A nanobody against a bacterial DUF433 domain-containing protein

The surface this nanobody covers on its target, a bacterial DUF433 domain-containing protein, is part helix and part loop. The helices present several acidic side chains, while the loops contribute aromatic rings, prolines and an arginine. All structures and outcomes described here are computed rather than measured, and real binding may differ.

Target sequence: MVQPNLIIRDHEILGGTPVFAGTRVPVQTLFDYLEGGYSLQEFLDDFPTVHRDQAVGVLEQLKQMLLTQPV

Starting nanobody: QLQLQESGPGLVKPSETLSLTCTVSGGSVGKRYLLWSWIRQPPGKGLEWIGHIDHSGSTKYNPSLENRVTISVDTSKNQFSLKLSSVTAADTAVYYCARGDPFEPGIEALYYRGQGTLVTVSS

Folding the sequences together gives this model.
Amino acid sequence: MVQPNLIIRDHEILGGTPVFAGTRVPVQTLFDYLEGGYSLQEFLDDFPTVHRDQAVGVLEQLKQMLLTQPV
Amino acid sequence: QLQLQESGPGLVKPSETLSLTCTVSGGSVGKRYLLWSWIRQPPGKGLEWIGHIDHSGSTKYNPSLENRVTISVDTSKNQFSLKLSSVTAADTAVYYCARGDPFEPGIEALYYRGQGTLVTVSS
Repeated sequence: MVQPNLIIRDHEILGGTPVFAGTRVPVQTLFDYLEGGYSLQEFLDDFPTVHRDQAVGVLEQLKQMLLTQPV
Repeated sequence: QLQLQESGPGLVKPSETLSLTCTVSGGSVGKRYLLWSWIRQPPGKGLEWIGHIDHSGSTKYNPSLENRVTISVDTSKNQFSLKLSSVTAADTAVYYCARGDPFEPGIEALYYRGQGTLVTVSS
């Protein structure tokens, strides 16, 4: 199953900041890394509780949103 | 690949200062989210967190040790260091440098560690 709950918002985790499911790592941190010039692999090495499929899954969801915009 | 290597004297006299350096390769001590940490394991005992430092030089120390601990970072050498003053035999332990992050608490979340170096406090 594609993971529709790749992201969790739990008030007990970083005040409800969106995190990768099963972790305390903010989804924003992935984007900070990529926007800062770091690779996906560098992010995964630095935050090993985040599984590669979770990070790619978030990127795929964003890609689908962008590619399905009305013409 | 990230590698951490401890270096420093293996023998320290009581009342003196224990001084260790961690050399980081395959990564950068200047990265914003990472916490460069020291931990130790006394013989026959569990791991004890000593403290950490971030890229900006901001530190946090174990309260039981904080009056004796200084952790510093040298971004130009890609190193961070530990000084523990006024040592006693109770400070004899294997010392590890490690990398953590601010989101995953606890010593078990320190996945990347050096091989460790034994420091013996003895006259």

Residues are numbered sequentially along each chain, not by an antibody scheme. In the binder's CDR1, K31 forms salt bridges with target E42 and D46 and rests against Y38. Binder Y33 lies on target T29, D32 and Y33, hydrogen bonding to D32, and binder L34 meets target D46.

In CDR3, R99 pairs with target D46 and hydrogen bonds to the backbone of D45 and D46. Binder D101 touches target F47, F103 lies against target R24, P26 and F47, and both E104 and P105 meet target R24. Binder Y112 reaches target D45 and P48. Each trial makes one or more swaps in the parent sequence, the best binder design up to that point.

In trial 1, binding after K31H+Y112K is predicted to be weaker. The swaps remove the lysine that pairs with target E42 and D46, along with the tyrosine that covers target P48 and hydrogen bonds to the D45 backbone. The variant cannot be placed reliably on the target, so its new contacts are unknown, and either swap could be responsible.

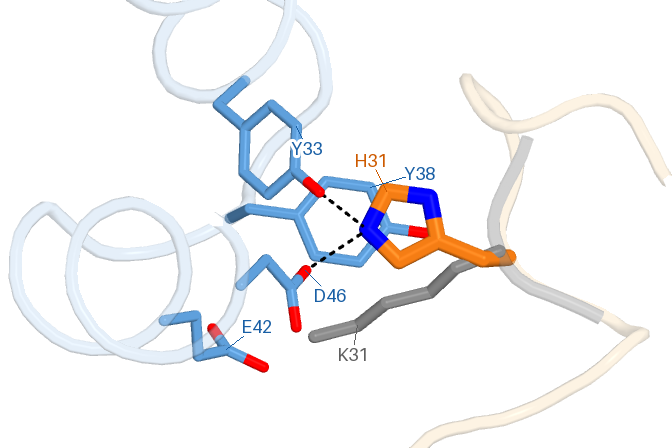
K31H is shown with target Y33, Y38, E42 and D46, with the old side chain gray, the new one orange and target residues blue. Each close-up shows one of several predicted models, with close polar atoms joined by dashes; the discussion ignores those that don't recur across predictions.

Checked in silico, R99H+D101W in trial 2 looks like a downgrade. Histidine is shorter than arginine and mostly neutral, so it is unlikely to reproduce the salt bridge to target D46, while tryptophan may crowd target F47. No dependable complex emerges to distinguish these explanations.

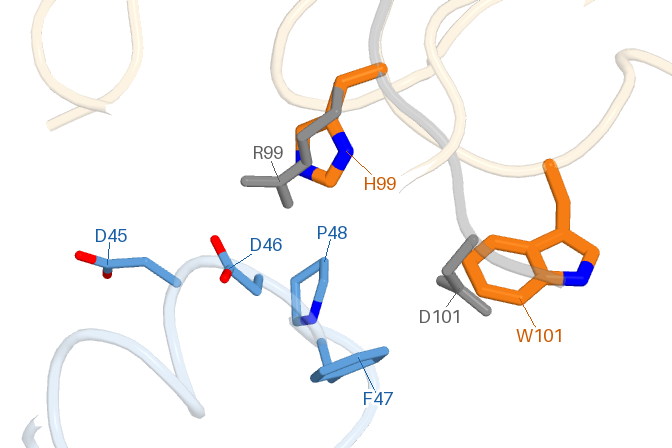
R99H+D101W is laid onto the parent's pose beside target D45, D46, F47 and P48.

Following K31H+Y111H in trial 3, the target is expected to be bound far better than by the parent sequence. Binder H31 replaces the lysine's salt bridges with hydrogen bonds to target E42 and D46, and its ring lies against both acids and Y38. Position 111 gives up a glancing touch on target P48, and binder P105 leaves target R24.

A compact polar ring plausibly suits this mixed acidic and aromatic patch, though neither swap is tested alone. Since trial 1 also contains K31H, the accompanying swap evidently matters. K31H+Y111H is carried forward.

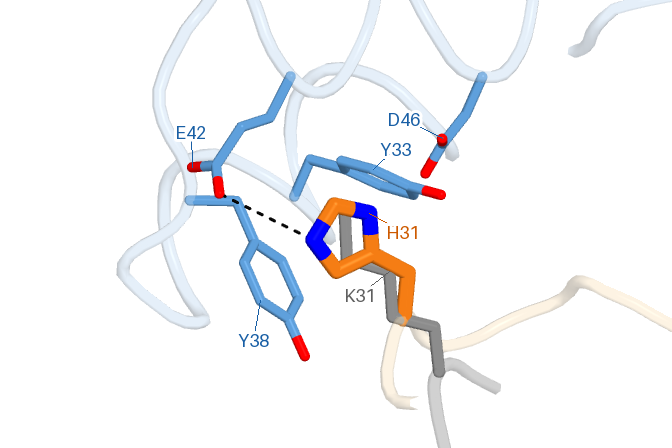
K31H is shown with target Y33, Y38, E42 and D46.

With R99K+D101N in trial 4, modelled binding comes out weaker than for the new parent sequence. In that parent, R99 lies against target D46 and bonds to its backbone. K99 instead forms a salt bridge with D46 and bonds to the target's D45 backbone, while N101 takes over the D46 backbone and stays on target F47. Elsewhere, the binder gains contact with target V25 and Y33, but H31 loses its packing against target E42 and D46, and binder Y33 leaves target T29. These CDR1 losses may outweigh the gains.

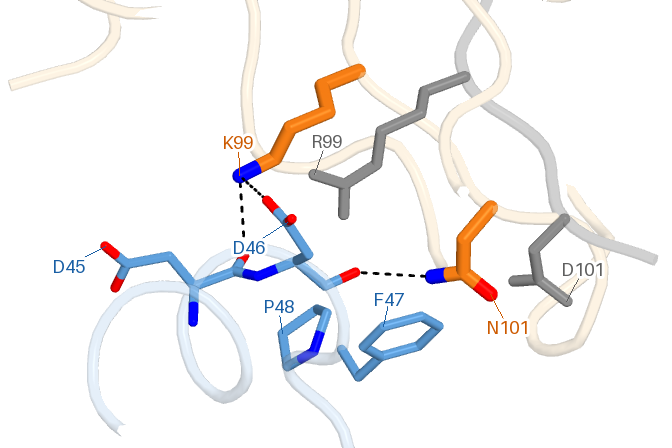
R99K+D101N is shown with target D45, D46, F47 and P48.

The G30S variant of trial 5 has far lower predicted affinity than the parent sequence. Binder G30 only grazes target Y38, yet the serine variant finds no convincing placement. Contacts do not explain this; glycine may permit a backbone shape that CDR1 needs.

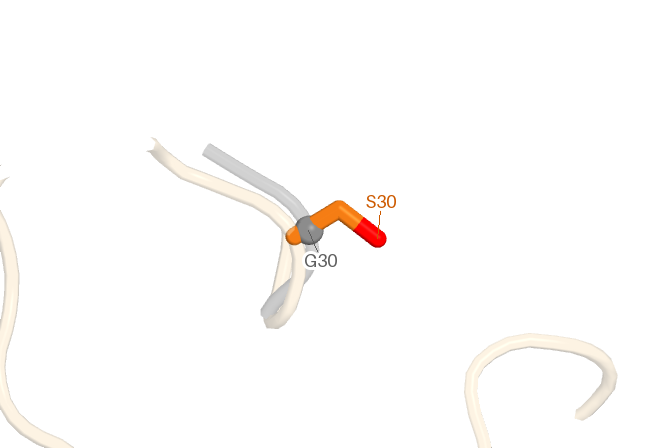
G30S is laid onto the parent's pose, with no target residue near enough to draw.

In trial 6, binding after Y33K+D101W is computed to be much weaker. Binder Y33 supplies both a broad ring and a hydrogen bond to target D32. Lysine could in principle pair with that acid, but it cannot replace the ring. Tryptophan again adds bulk beside target F47, and with the complex unresolved, the loss cannot be assigned to one swap.

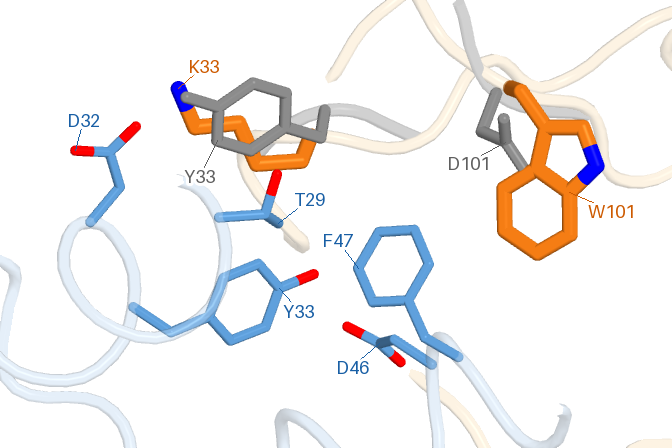
Y33K+D101W is laid onto the parent's pose beside target T29, D32, Y33, D46 and F47.

Assessed by computation, D101M in trial 7 looks like a large downgrade. The aspartate rests against target F47, which might seem a natural partner for methionine, but the variant has no reliable binding geometry. This single swap suggests that the short polar side chain does something more, perhaps helping to shape CDR3.

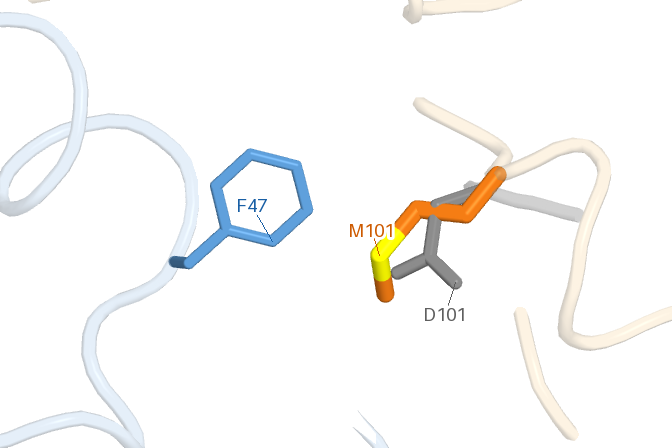
D101M is shown with target F47.

Following D101I in trial 8, the target is predicted to be bound far worse than by the parent sequence. No trustworthy arrangement replaces the contact with target F47. Branched isoleucine fares like flexible methionine, so an aromatic neighbor is not reason enough to make a position hydrophobic.

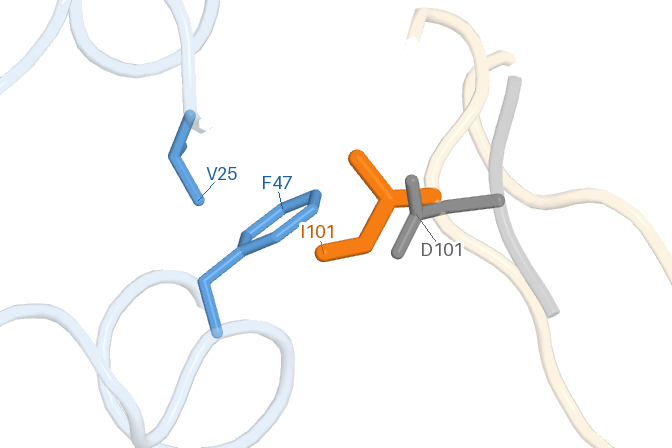
D101I is shown with target V25 and F47.

With G30A in trial 9, computed binding comes out much weaker than for the parent sequence. One added methyl group, at a position that scarcely reaches target Y38, leaves the binder's placement uncertain. Together with the serine result, this points to a need for glycine's small size or backbone freedom.

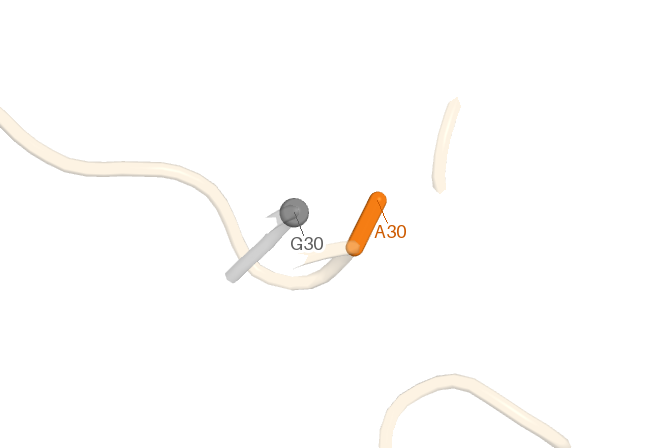
G30A is shown with no target residue near enough to draw.

The R32F+D101P variant of trial 10 has much lower modelled affinity than the parent sequence. Binder R32 makes a backbone hydrogen bond to target Y33, whereas F32 makes one to target Y38 and leans on E35 and G36. P101 still touches target F47, but the binder shifts. Its L34 now meets target Y33 and Y38, and its R99 also reaches Y38, while H31 loses its packing on target E42 and D46 and its bond to D46. The new contacts apparently do not repay the loosened hold on the acids.

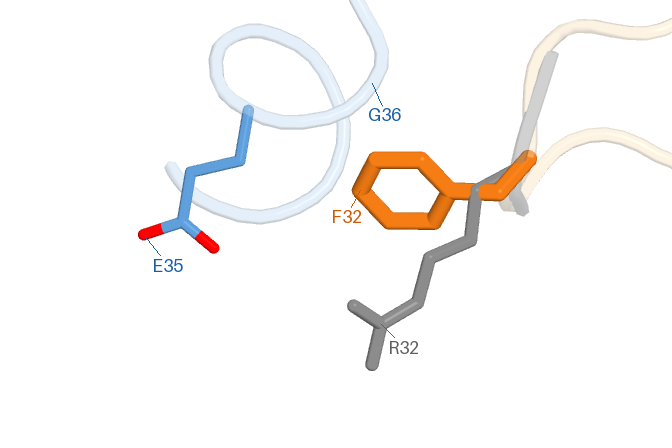
R32F is shown with target E35 and G36, with the parent laid onto the new pose.

In trial 11, binding after Y33K+E104H is expected to be far weaker. The swaps remove the tyrosine bonded to target D32 and the glutamate beside target R24, and no credible complex results. Both variants containing Y33K fare poorly, which suggests that the ring matters, although each carries a second swap.

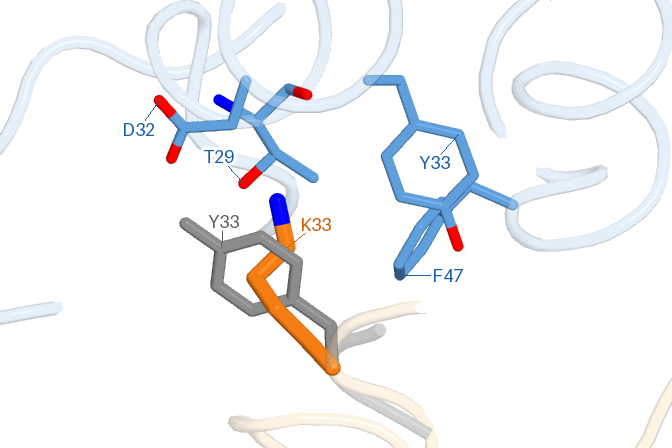
Y33K is laid onto the parent's pose beside target T29, D32, Y33 and F47.

Examined in silico, H31N in trial 12 looks like a severe downgrade. Binder H31 lies against target Y38 and hydrogen bonds to E42 and D46, whereas the asparagine variant has no well-defined position on the target. Asparagine can also donate hydrogen bonds, so histidine's ring, reach or ability to take a positive charge probably contributes.

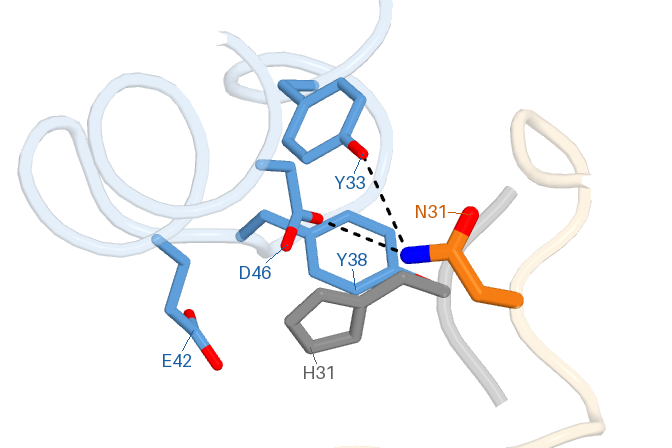
H31N is shown with target Y33, Y38, E42 and D46.

Following P102E in trial 13, the target is predicted to be bound far better than by the parent sequence. Neither proline nor glutamate makes a lasting contact with the target, and the one change elsewhere is that binder Y33 parts from target Y33. The contacts therefore do not explain the gain. Removing proline's constraint may let CDR3 settle more comfortably between binder D101 and F103. P102E joins the parent sequence.

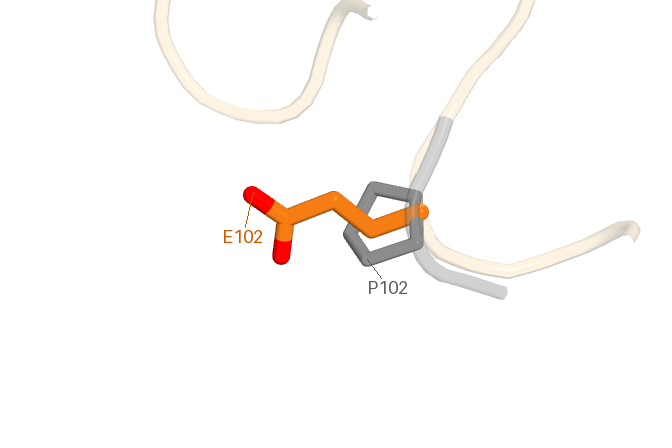
P102E is shown with no target residue near enough to draw.

With L34V in trial 14, modelled binding comes out far weaker than for the updated parent sequence. Leucine spans target D46 and F47, while the shorter valine reaches only D46. Binder H31 gains contact with target Y33, but R99 loses its bond to the target's D46 backbone. Leucine's extra carbon seems to support both the local packing and the polar contacts nearby.

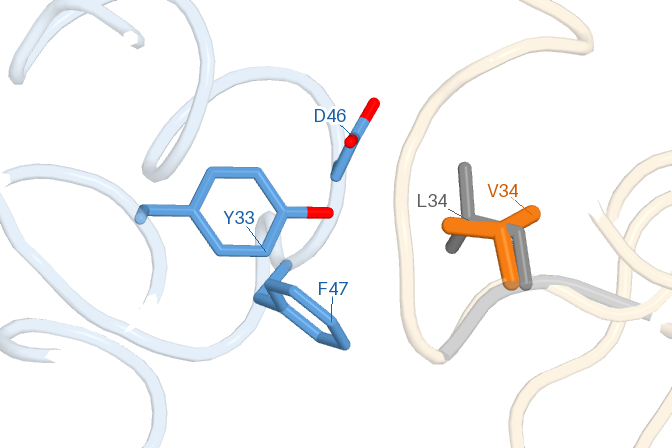
L34V is shown with target Y33, D46 and F47.

The R32H variant of trial 15 has a predicted affinity similar to that of the parent sequence. Both residues make the same backbone hydrogen bond to target Y33, which probably explains why this change of side chain is tolerated. The parent keeps R32.

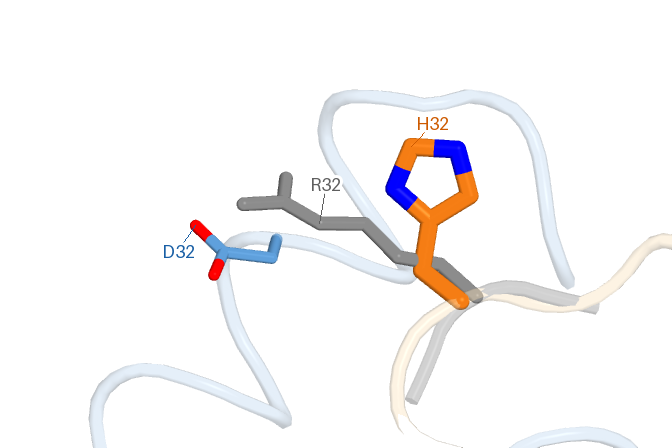
R32H is shown with target D32.

In trial 16, binding after R99Y+F103V is computed to be much weaker. In the parent, R99 grips target D45 and D46, while F103 nestles among target L14, R24, P26, T29 and F47 and makes a backbone hydrogen bond to R24. Tyrosine lacks the arginine's charge, and valine would fill less of the ring's space. Either could explain why the variant lacks a settled binding mode.

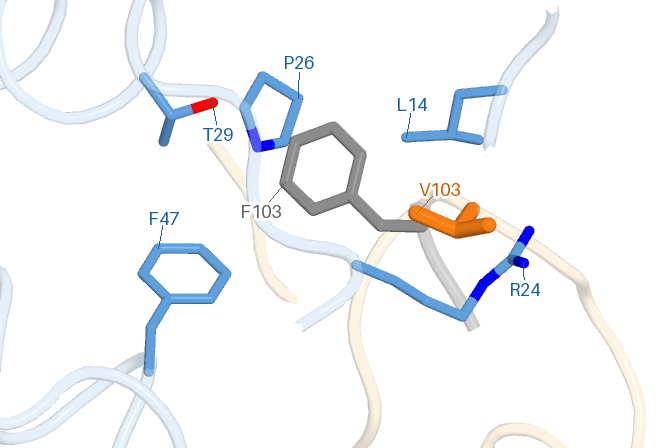
F103V is laid onto the parent's pose beside target L14, R24, P26, T29 and F47.

Checked computationally, L34Y in trial 17 looks like a large downgrade. Leucine's fit against target D46 and F47 gives way to an uncertain complex. Tyrosine is probably too bulky where valine is too short, implying a narrow tolerance for size and shape.

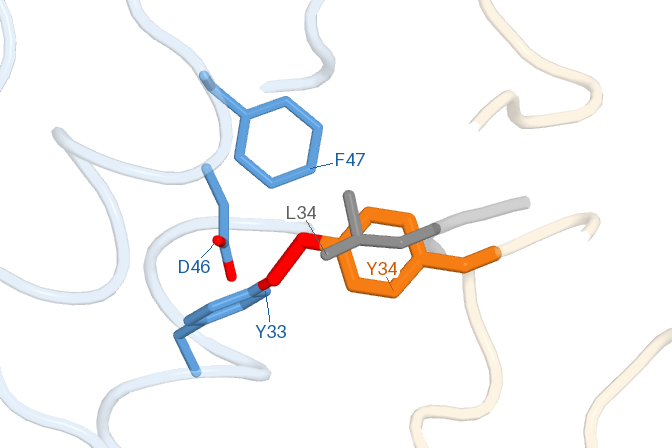
L34Y is shown with target Y33, D46 and F47.

Following H31K+D101S in trial 18, the target is expected to be bound worse than by the parent sequence. In place of histidine's hydrogen bond to target D46, K31 restores the salt bridges to E42 and D46 and lies against target Y33 and Y38. S101 stays on target F47, which binder Y33 now also touches. Binder E104 gains a bond to target T49, but R32 loses its backbone bond to target Y33. Either swap may be at fault, and added salt bridges evidently do not guarantee improvement.

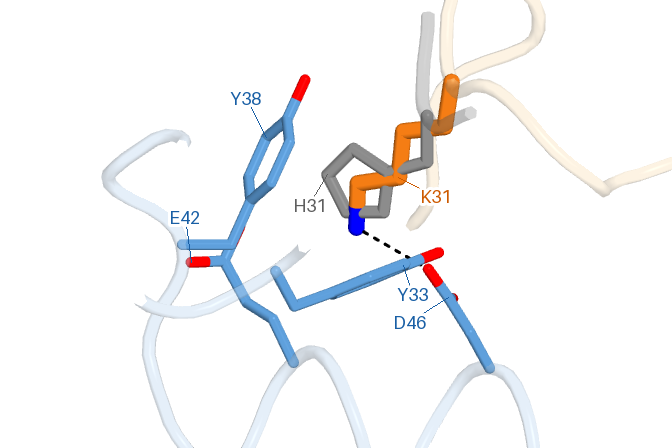
H31K is shown with target Y33, Y38, E42 and D46.

The best design overall carries K31H+Y111H+P102E. It is predicted to bind far better than the starting nanobody, and its interface is modelled with confidence.

Final sequence: QLQLQESGPGLVKPSETLSLTCTVSGGSVGHRYLLWSWIRQPPGKGLEWIGHIDHSGSTKYNPSLENRVTISVDTSKNQFSLKLSSVTAADTAVYYCARGDEFEPGIEALHYRGQGTLVTVSS

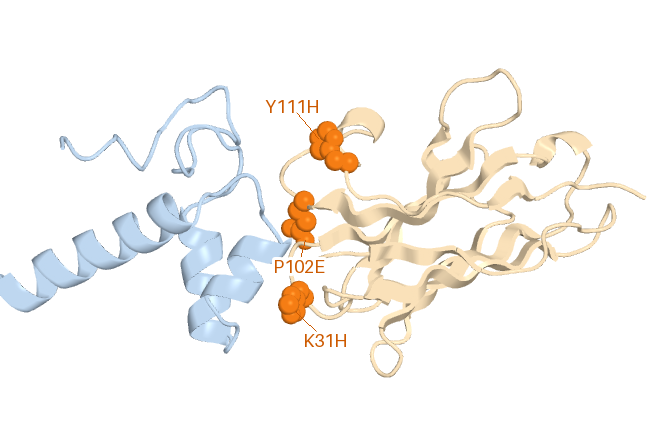
The whole final complex is shown with the target pale blue, the binder pale orange and the side chains that differ from the start as orange spheres.

The predictions favor a binder that meets this target's acids with hydrogen bond donors that also pack well. In CDR1, that means histidine at 31 against target Y38, E42 and D46, and tyrosine at 33 against target T29 and D32, with leucine at 34 spanning target D46 and F47. In CDR3, they favor arginine at 99 for target D45 and D46, aspartate at 101 beside target F47, phenylalanine at 103 for the patch around target P26, and tyrosine at 112 on target P48. The evidence for binder positions 33, 99, 103 and 112 rests on contacts and paired swaps, so it is less direct.

Away from the main contacts, the predictions prefer glycine at binder position 30 and glutamate over proline at 102, and they tolerate histidine at 32. The changes to avoid are even a small side chain at 30, asparagine at 31, a shorter or much bulkier residue at 34, and hydrophobic replacements at 101.